# Side-chain substitutions in a minibinder for a bacteriocin immunity protein

How does a binder cover a surface that is partly charged, partly polar and partly greasy? This site on a bacteriocin immunity protein from Companilactobacillus mixes all three across its helices and loops. Burying a nonpolar group is generally favorable, but burying a polar one strips away water that needs replacing with a suitable partner.

The target sequence is: MSNEKKMAELAKINELLEKLNKSVSKDDMSVKSAIQATYNQINKPEKDTQKYKQVPEAVQDLNRKLQNMAVAKKYHFSEEQNKVLNQLQSSSRGSLLGGSIGIINGAVFH

The starting binder, 85 residues long, is: MNEYEKLMAWIASFMLNTIRQIIKLKKIKKELEKKLEEDPENEELQEELKLTKRLIDQYTSHFKQYLPYYKEAEPENLKYKAKTQ

Predicted starting complex, target first:
């Protein structure tokens, strides 16, 4: 995959993280903190190519934390938030093997 | 649908999604291993294989964490249904 395509996918990931963050109430500190930690993990390296390499594990960690909160009844995700999370998972797995990874879309039921 | 049925459905959905991701990652692992047979010194492929193995381990661990939640929720759902009959 070209560096230009990798940077576009990184920008999309950061845009989706911002969209998710804006959709979460300031009072939901655990969710806000998980999103911030994901953003920090991805954007901590100085080089964009190294940032891109952080994406699969960082988004997996976010997904794990948020799904654990949902099953523990500590947070209830809206339909819009679930869409953004699905888009994050789809975009994050595109970084492996030059973007040839297939994705199983998960749904968070209400 | 009562609260416990929703919880069980969420847990089942998460477990199914996690298994599907593990299956996809194992397919990617095999593809990377085949590419490395043809280009054994490719450092980018080596790092992608290491990352893929870590992701498989992480998703497997996450899957194992869901089973206790499901087992805990099932008795509560049965108690709720008995109470509301």
């Amino acid at each position: 995959m070209s560096n230009e395509k990798k940077m576009a996918e990184l920008a999309k990931i950061n845009e989706l993280l911002e969209k998710l963050n804006k959709s979460v109430s300031k009072d939901d500190m655990s969710v806000k903190s998980a999103i911030q930690a994901t953003y920090n993990q991805i954007n901590k390296p100085e080089k964009d190519t190294q940032k891109y390499k952080q994406v699969p594990e960082a988004v997996q960690d976010l997904n794990r934390k948020l799904q654990n909160m949902a099953v523990a009844k500590k947070y209830h995700f809206s339909e819009e938030q679930n869409k953004v999370l699905n888009q994050l998972q789809s975009s994050s797995r595109g970084s492996l093997l030059g973007g040839s990874i297939g994705i199983i879309n998960g749904a968070v039921f209400h | 649908m009562n609260e416990y049925e929703k919880l069980m459905a969420w847990i089942a959905s998460f477990m199914l999604n996690t298994i599907r991701q593990i299956i996809k990652l194992k397919k990617i692992k095999k593809e990377l291993e085949k590419k490395l047979e043809e280009d054994p010194e490719n450092e980018e492929l080596q790092e992608e294989l290491k990352l893929t193995k870590r992701l498989i381990d992480q998703y497997t661990s996450h899957f194992k964490q869901y089973l206790p939640y499901y087992k805990e929720a099932e008795p509560e759902n049965l108690k709720y249904k008995a109470k509301t009959q």

All structures and binding outcomes here are computed rather than measured. The binder faces the target with helices 1 and 2, and each mutant is compared with the incumbent, the best design so far. Substitutions are always in the binder, and target residues are marked as such.

## K24R

Under K24R, the predicted affinity of this binder hardly moves. K24, on helix 1, rests against target G102. Arginine keeps the positive charge and spreads it over a broader tip, but the mutant cannot be placed reliably enough to say what that tip touches. The starting design remains the incumbent.

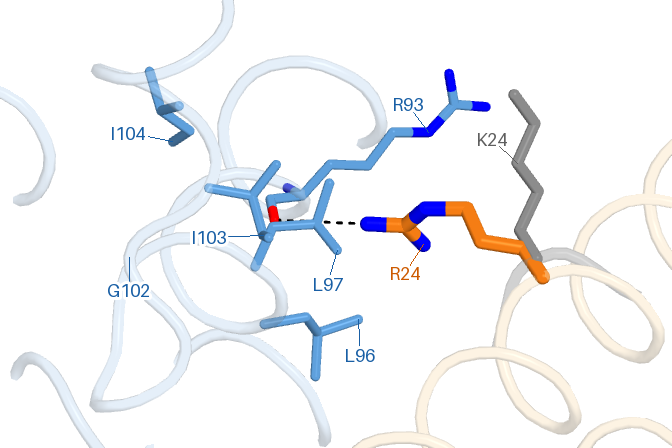
K24R near target R93, L96, L97 and G102, with the old side chain in gray, the new one in orange and target residues in blue. Here and below, any dashes link polar atoms that lie close in one sampled model; the text goes by what most predictions agree on, which may be fewer bonds.

## L51N

I'd call L51N a predicted loser for binding the target. L51, on helix 2, lies against target P56 and E57. The mutant's pose is uncertain, but a small polar amide is plausibly a poor replacement for leucine beside a nonpolar proline ring. Leucine stays.

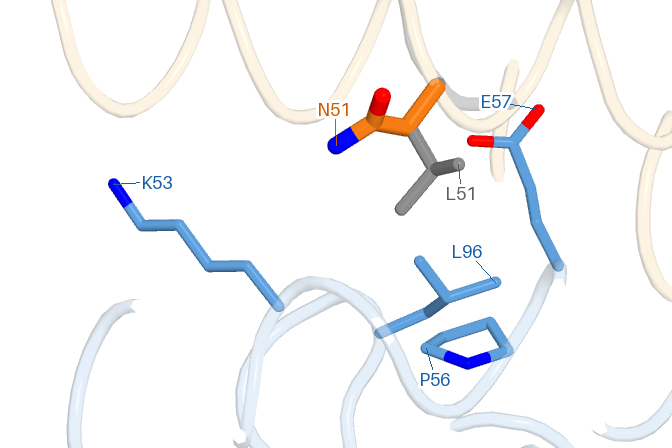
L51N, overlaid on the earlier design's pose, with target K53, P56, E57 and L96.

## R54N

In simulations of the complex, the R54N mutant is predicted to bind less favorably than the incumbent. R54, on helix 2, forms a salt bridge with target E57. Asparagine is neutral and much shorter, so losing that charge pair is the likely cost, although there is no dependable structure to confirm it. Arginine is retained.

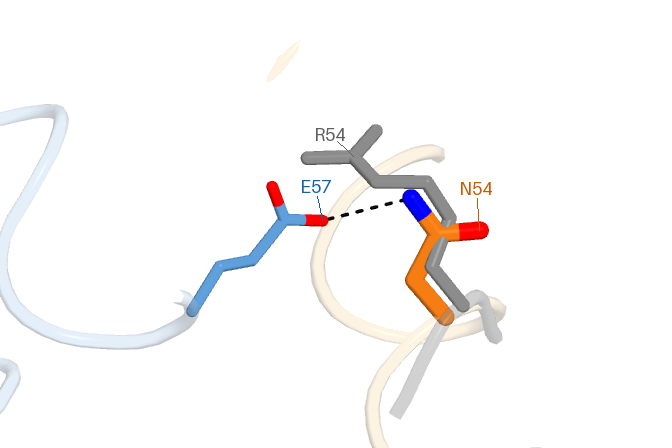
R54N beside target E57.

## F14Q

Under F14Q, the computed affinity moves downward. The ring of F14 extends from helix 1 across target Q67, A70 and V71. Where glutamine would sit is unresolved, but its flexible polar chain probably covers the alanine and valine methyl groups less well. F14 is kept.

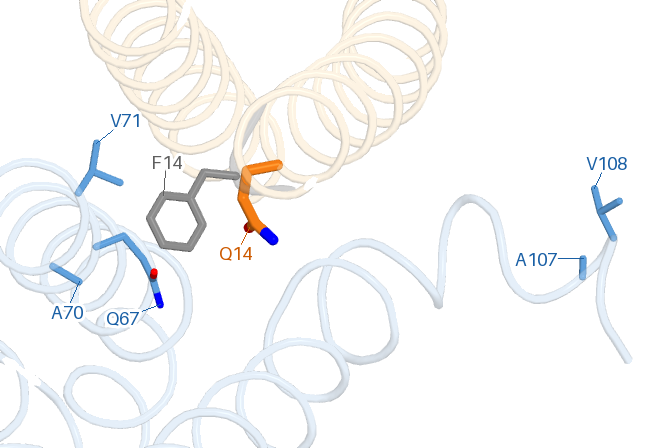
F14Q with target Q67, A70 and V71.

## R54H

I'd expect R54H to be a loser for binding. Histidine is shorter than arginine and mostly uncharged at neutral pH, and this mutant also lacks a trustworthy pose. With both replacements faring worse, the reasonable inference is that position 54 needs positive charge and reach to pair with target E57. The incumbent stands.

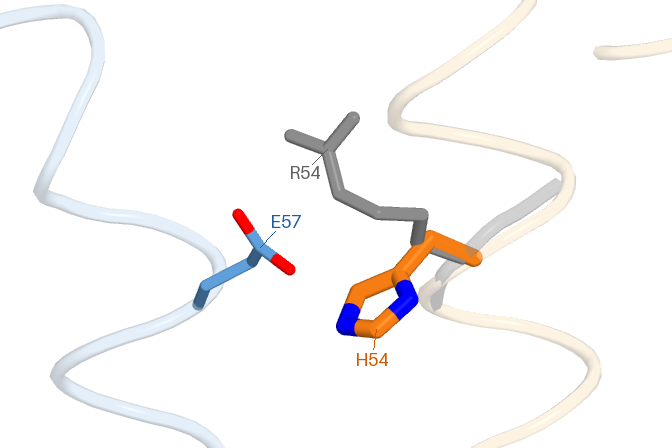
R54H, overlaid on the earlier design's pose, beside target E57.

## K24Q

In the modelled complex, the K24Q mutant is predicted to bind more favorably than the incumbent. Lysine touches target G102, whereas glutamine settles against target R93. Elsewhere, binder W10 loses contact with target A70.

A neutral amide may be a better neighbor for the target's arginine than another positive charge, which would also explain why K24R brings no gain. K24Q is carried forward.

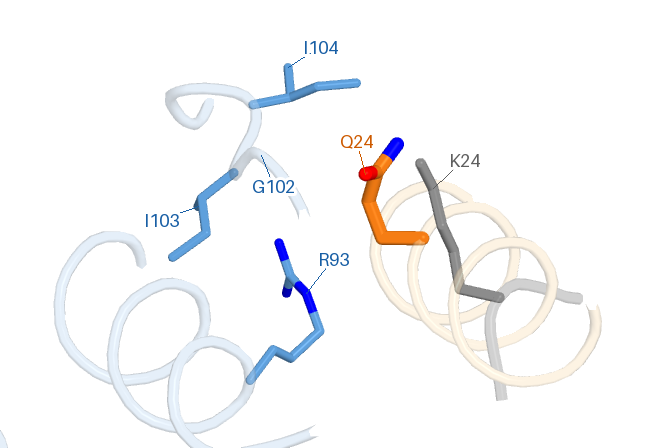
K24Q with target R93, G102, I103 and I104.

## H62Y

With H62Y, the predicted affinity falls. In the starting complex, H62 on helix 2 sits against target R64 and Q67 and hydrogen-bonds to target N68. Tyrosine is larger and carries its polar group farther out, so it may fit this polar niche badly. That remains a guess, since the mutant's placement is unclear. Histidine stays.

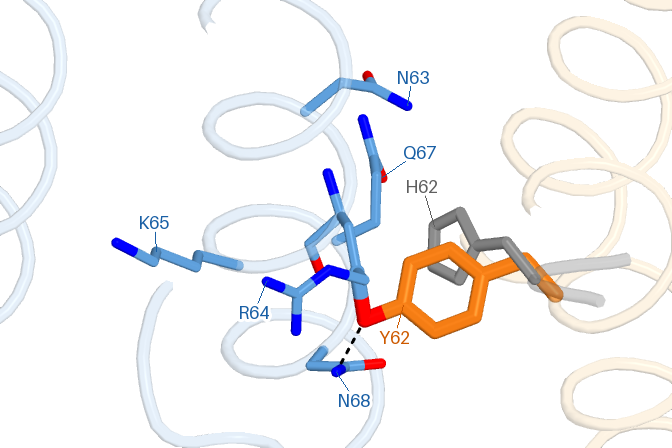
H62Y among target N63, R64, Q67 and N68.

## I28W

On the predictions, I'd call I28W a loser for binding the target. In the incumbent, I28 on helix 1 nestles against target R93, L96 and I101. Tryptophan contacts target L96 and L97 and hydrogen-bonds to the backbone of that L96.

The whole pose also shifts. Binder I11 and Q21 gain contact with target V71 and R93, respectively, and binder E47 forms a salt bridge with target K53. However, binder E31 and L32 leave target L97, and binder L55 leaves target Q60. The bulky indole may disrupt more than its new contacts repay, and I28 is kept.

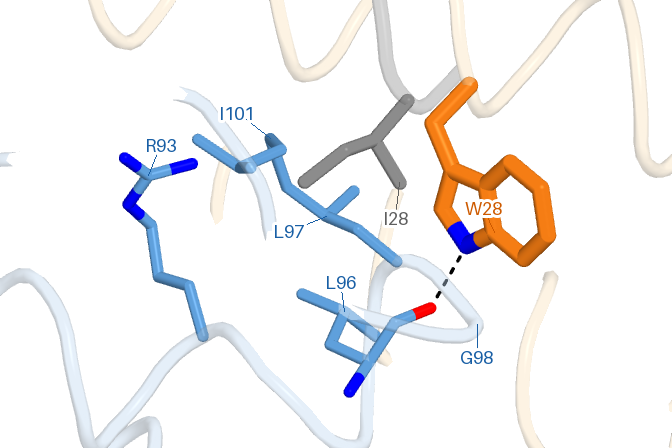
I28W with target R93, L96, L97 and I101.

## L25Y

From simulations, the L25Y mutant is expected to bind more favorably than the incumbent. L25, on helix 1, touches target R93, and tyrosine keeps that contact while reaching target L96. An aromatic ring can lie along an arginine and also cover a leucine, which may account for the gain.

Elsewhere, binder E47 pairs with target K53, binder L51 parts from target P56, and binder Y59 loses a hydrogen bond to target Q89. L25Y joins K24Q in the incumbent.

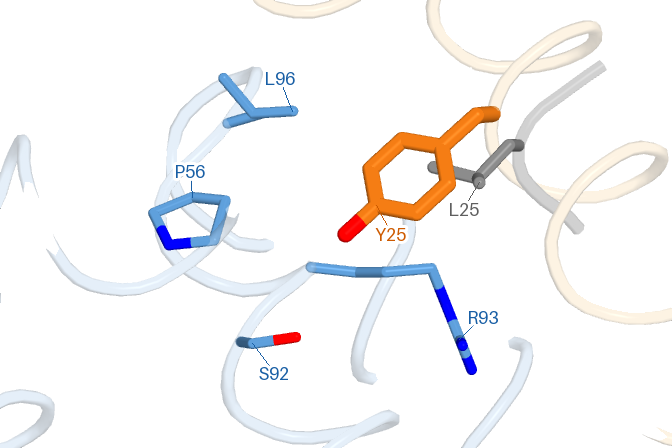
L25Y with target P56, S92, R93 and L96.

## Q58G

Under Q58G, the predicted affinity moves upward. Q58, on helix 2, hydrogen-bonds to target E57 and leans on target Q60, while glycine only grazes the latter. The salt bridge from binder E47 to target K53 disappears, as does the packing of binder H62 against target Q67 and of binder Y66 against target V71.

In return, binder L55 gains a backbone hydrogen bond to target Q60, perhaps because removing the side chain clears room. Glycine usually destabilizes a helix, so these contacts explain the result only in part. Q58G is carried forward.

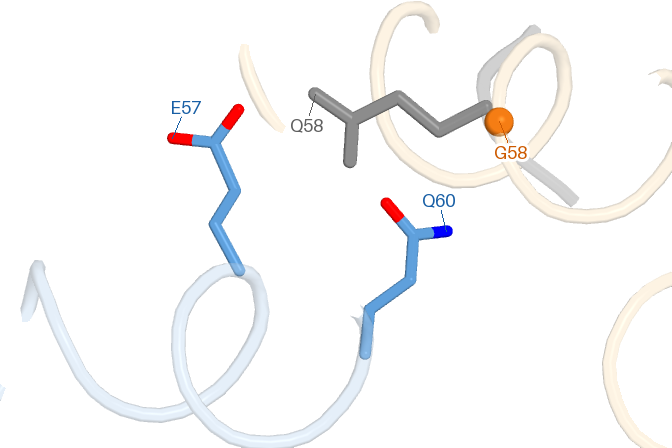
Q58G beside target E57 and Q60.

## W10L

I'd call W10L a predicted winner for binding the target. In the incumbent, W10 on helix 1 lies against target H76 and F77. Leucine meets target A70 instead, neighboring binder I11 gains contact with target V71, and binder E47 again pairs with target K53. The smaller hydrophobic side chain may let the helix seat better on the alanine and valine patch. W10L enters the incumbent.

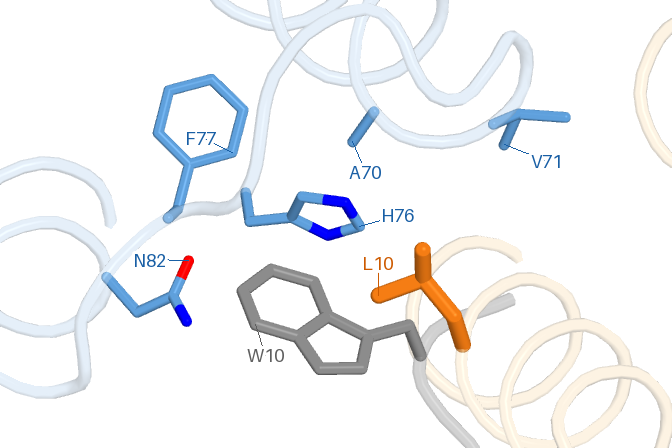
W10L with target A70, V71, H76 and F77.

## K35L

In the simulated complex, the K35L mutant is predicted to bind about as favorably as the incumbent. K35, on helix 1, touches target I101, and leucine touches target L97 instead. Lysine's long carbon chain can itself serve as a nonpolar surface, so this looks like an even exchange. Lysine stays.

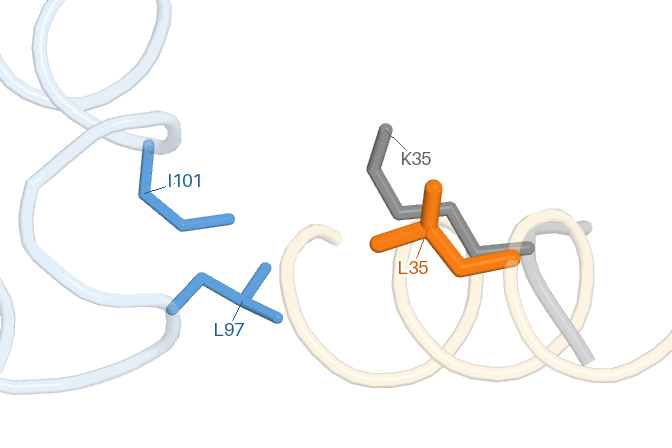
K35L near target L97 and I101.

## E47V

Under E47V, the computed affinity is essentially unchanged. E47, on helix 2, has a salt bridge with target K53, whereas valine finds no lasting partner. Binder L7 and I11 also lose contact with target V71. This salt bridge comes and goes between designs, suggesting that it contributes little. The incumbent keeps E47.

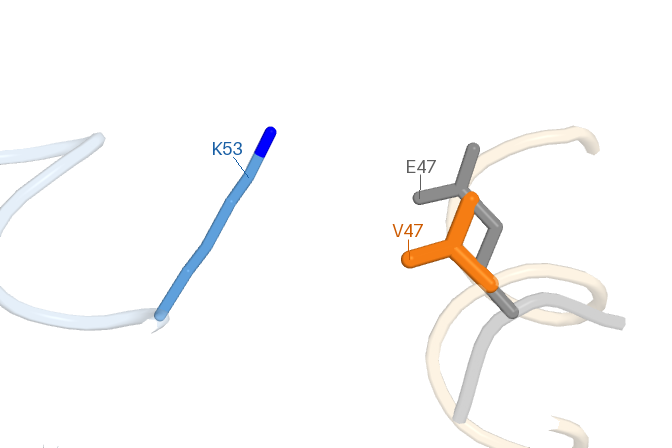
E47V beside target K53.

## G58E

I'd call G58E neutral for predicted binding. Where glycine just brushes target Q60, glutamate lies against target E57, bringing like charges close. Binder L55 loses both its packing and its backbone hydrogen bond with target Q60.

Meanwhile, binder R54 gains packing against target E57, and binder S61 and Q65 hydrogen-bond to target R64. These gains may offset the costs, so empty space is apparently not the only workable option at position 58. Glycine remains.

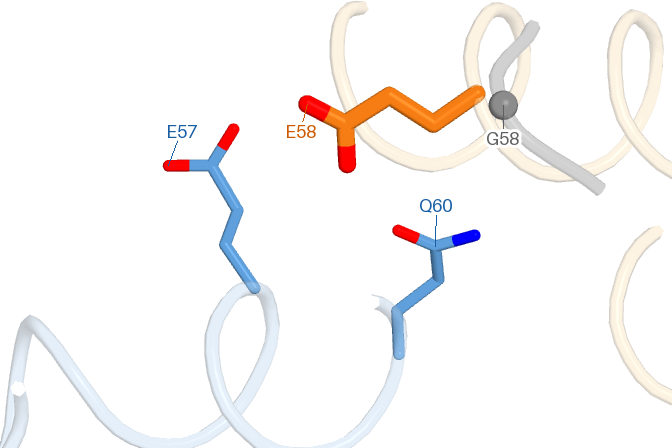
G58E beside target E57 and Q60.

## Y66L

In simulations, the Y66L mutant is predicted to bind more favorably than the incumbent. Y66, on helix 2, rests on target Q67 and hydrogen-bonds to it. Leucine only skims target Q67, N68 and V71, but binder N17 and H62 now hydrogen-bond to that Q67. The benefit may therefore be indirect, with the tyrosine's removal freeing the target's amide for other partners. Y66L is carried forward.

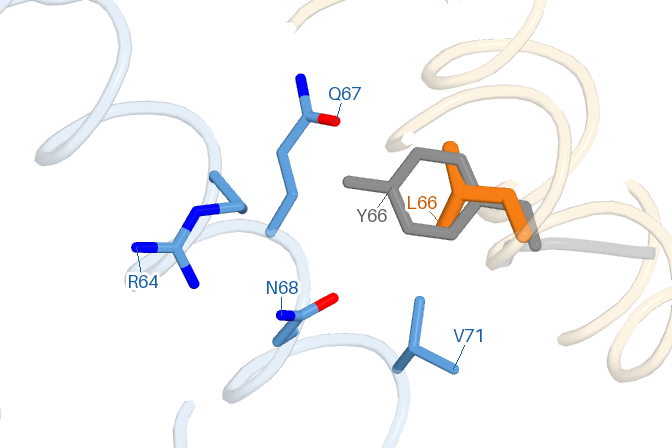
Y66L with target R64, Q67, N68 and V71.

## L66M

With L66M, the predicted affinity holds about level. Leucine lightly touches target Q67, N68 and V71, and methionine makes only glancing contact with the first of these. Neither engages closely, which probably explains why exchanging them matters little. Leucine stays.

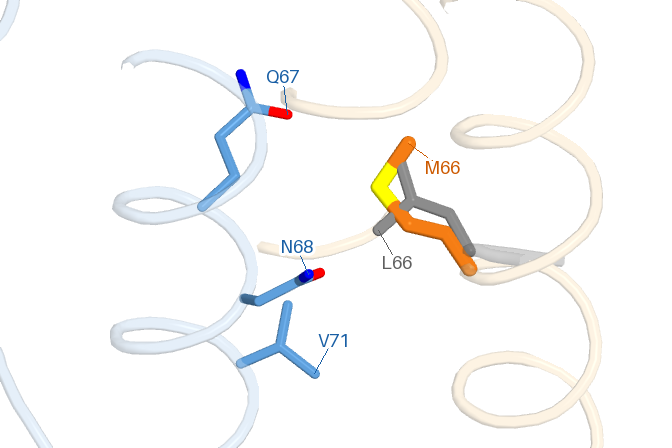
L66M near target Q67, N68 and V71.

## The final incumbent

The best design of the series carries W10L/K24Q/L25Y/Q58G/Y66L. It is predicted to bind far better than the start, and its interface is modelled with confidence.

Its sequence is: MNEYEKLMALIASFMLNTIRQIIQYKKIKKELEKKLEEDPENEELQEELKLTKRLIDGYTSHFKQLLPYYKEAEPENLKYKAKTQ

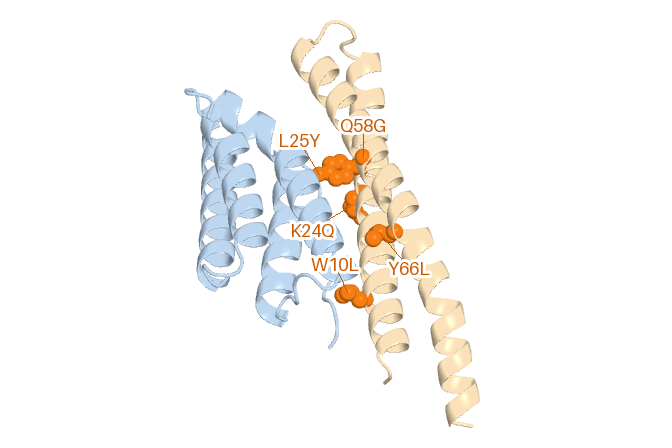
The whole final complex, with the target in pale blue, the binder in pale orange and the side chains that differ from the start as orange spheres.

## What this target wants from a binder

On binder helix 1, the predictions favor nonpolar cover for target A70 and V71, supplied by L10, I11 and F14, with leucine preferred to tryptophan at position 10. Around target R93 and L96, they favor a neutral amide at binder position 24, tyrosine at 25 and a compact hydrophobe at 28. Binder N17 and Q21 add hydrogen bonds and E31 and L32 cover target L97, although none of these is varied directly.

On helix 2, they favor leucine at 51, a long positive side chain at 54 for target E57, and histidine at 62 beside target R64 and Q67. Glycine at 58 and leucine at 66 appear to help by letting other binder residues hydrogen-bond to target Q60 and Q67, though glutamate and methionine, respectively, do about as well. Binder positions 35 and 47 tolerate the nonpolar replacements tried.

The predictions argue against polar amides at binder positions 14 and 51, shorter neutral residues at 54, positive charge at 24, and large aromatic side chains at 10, 28, 62 and 66.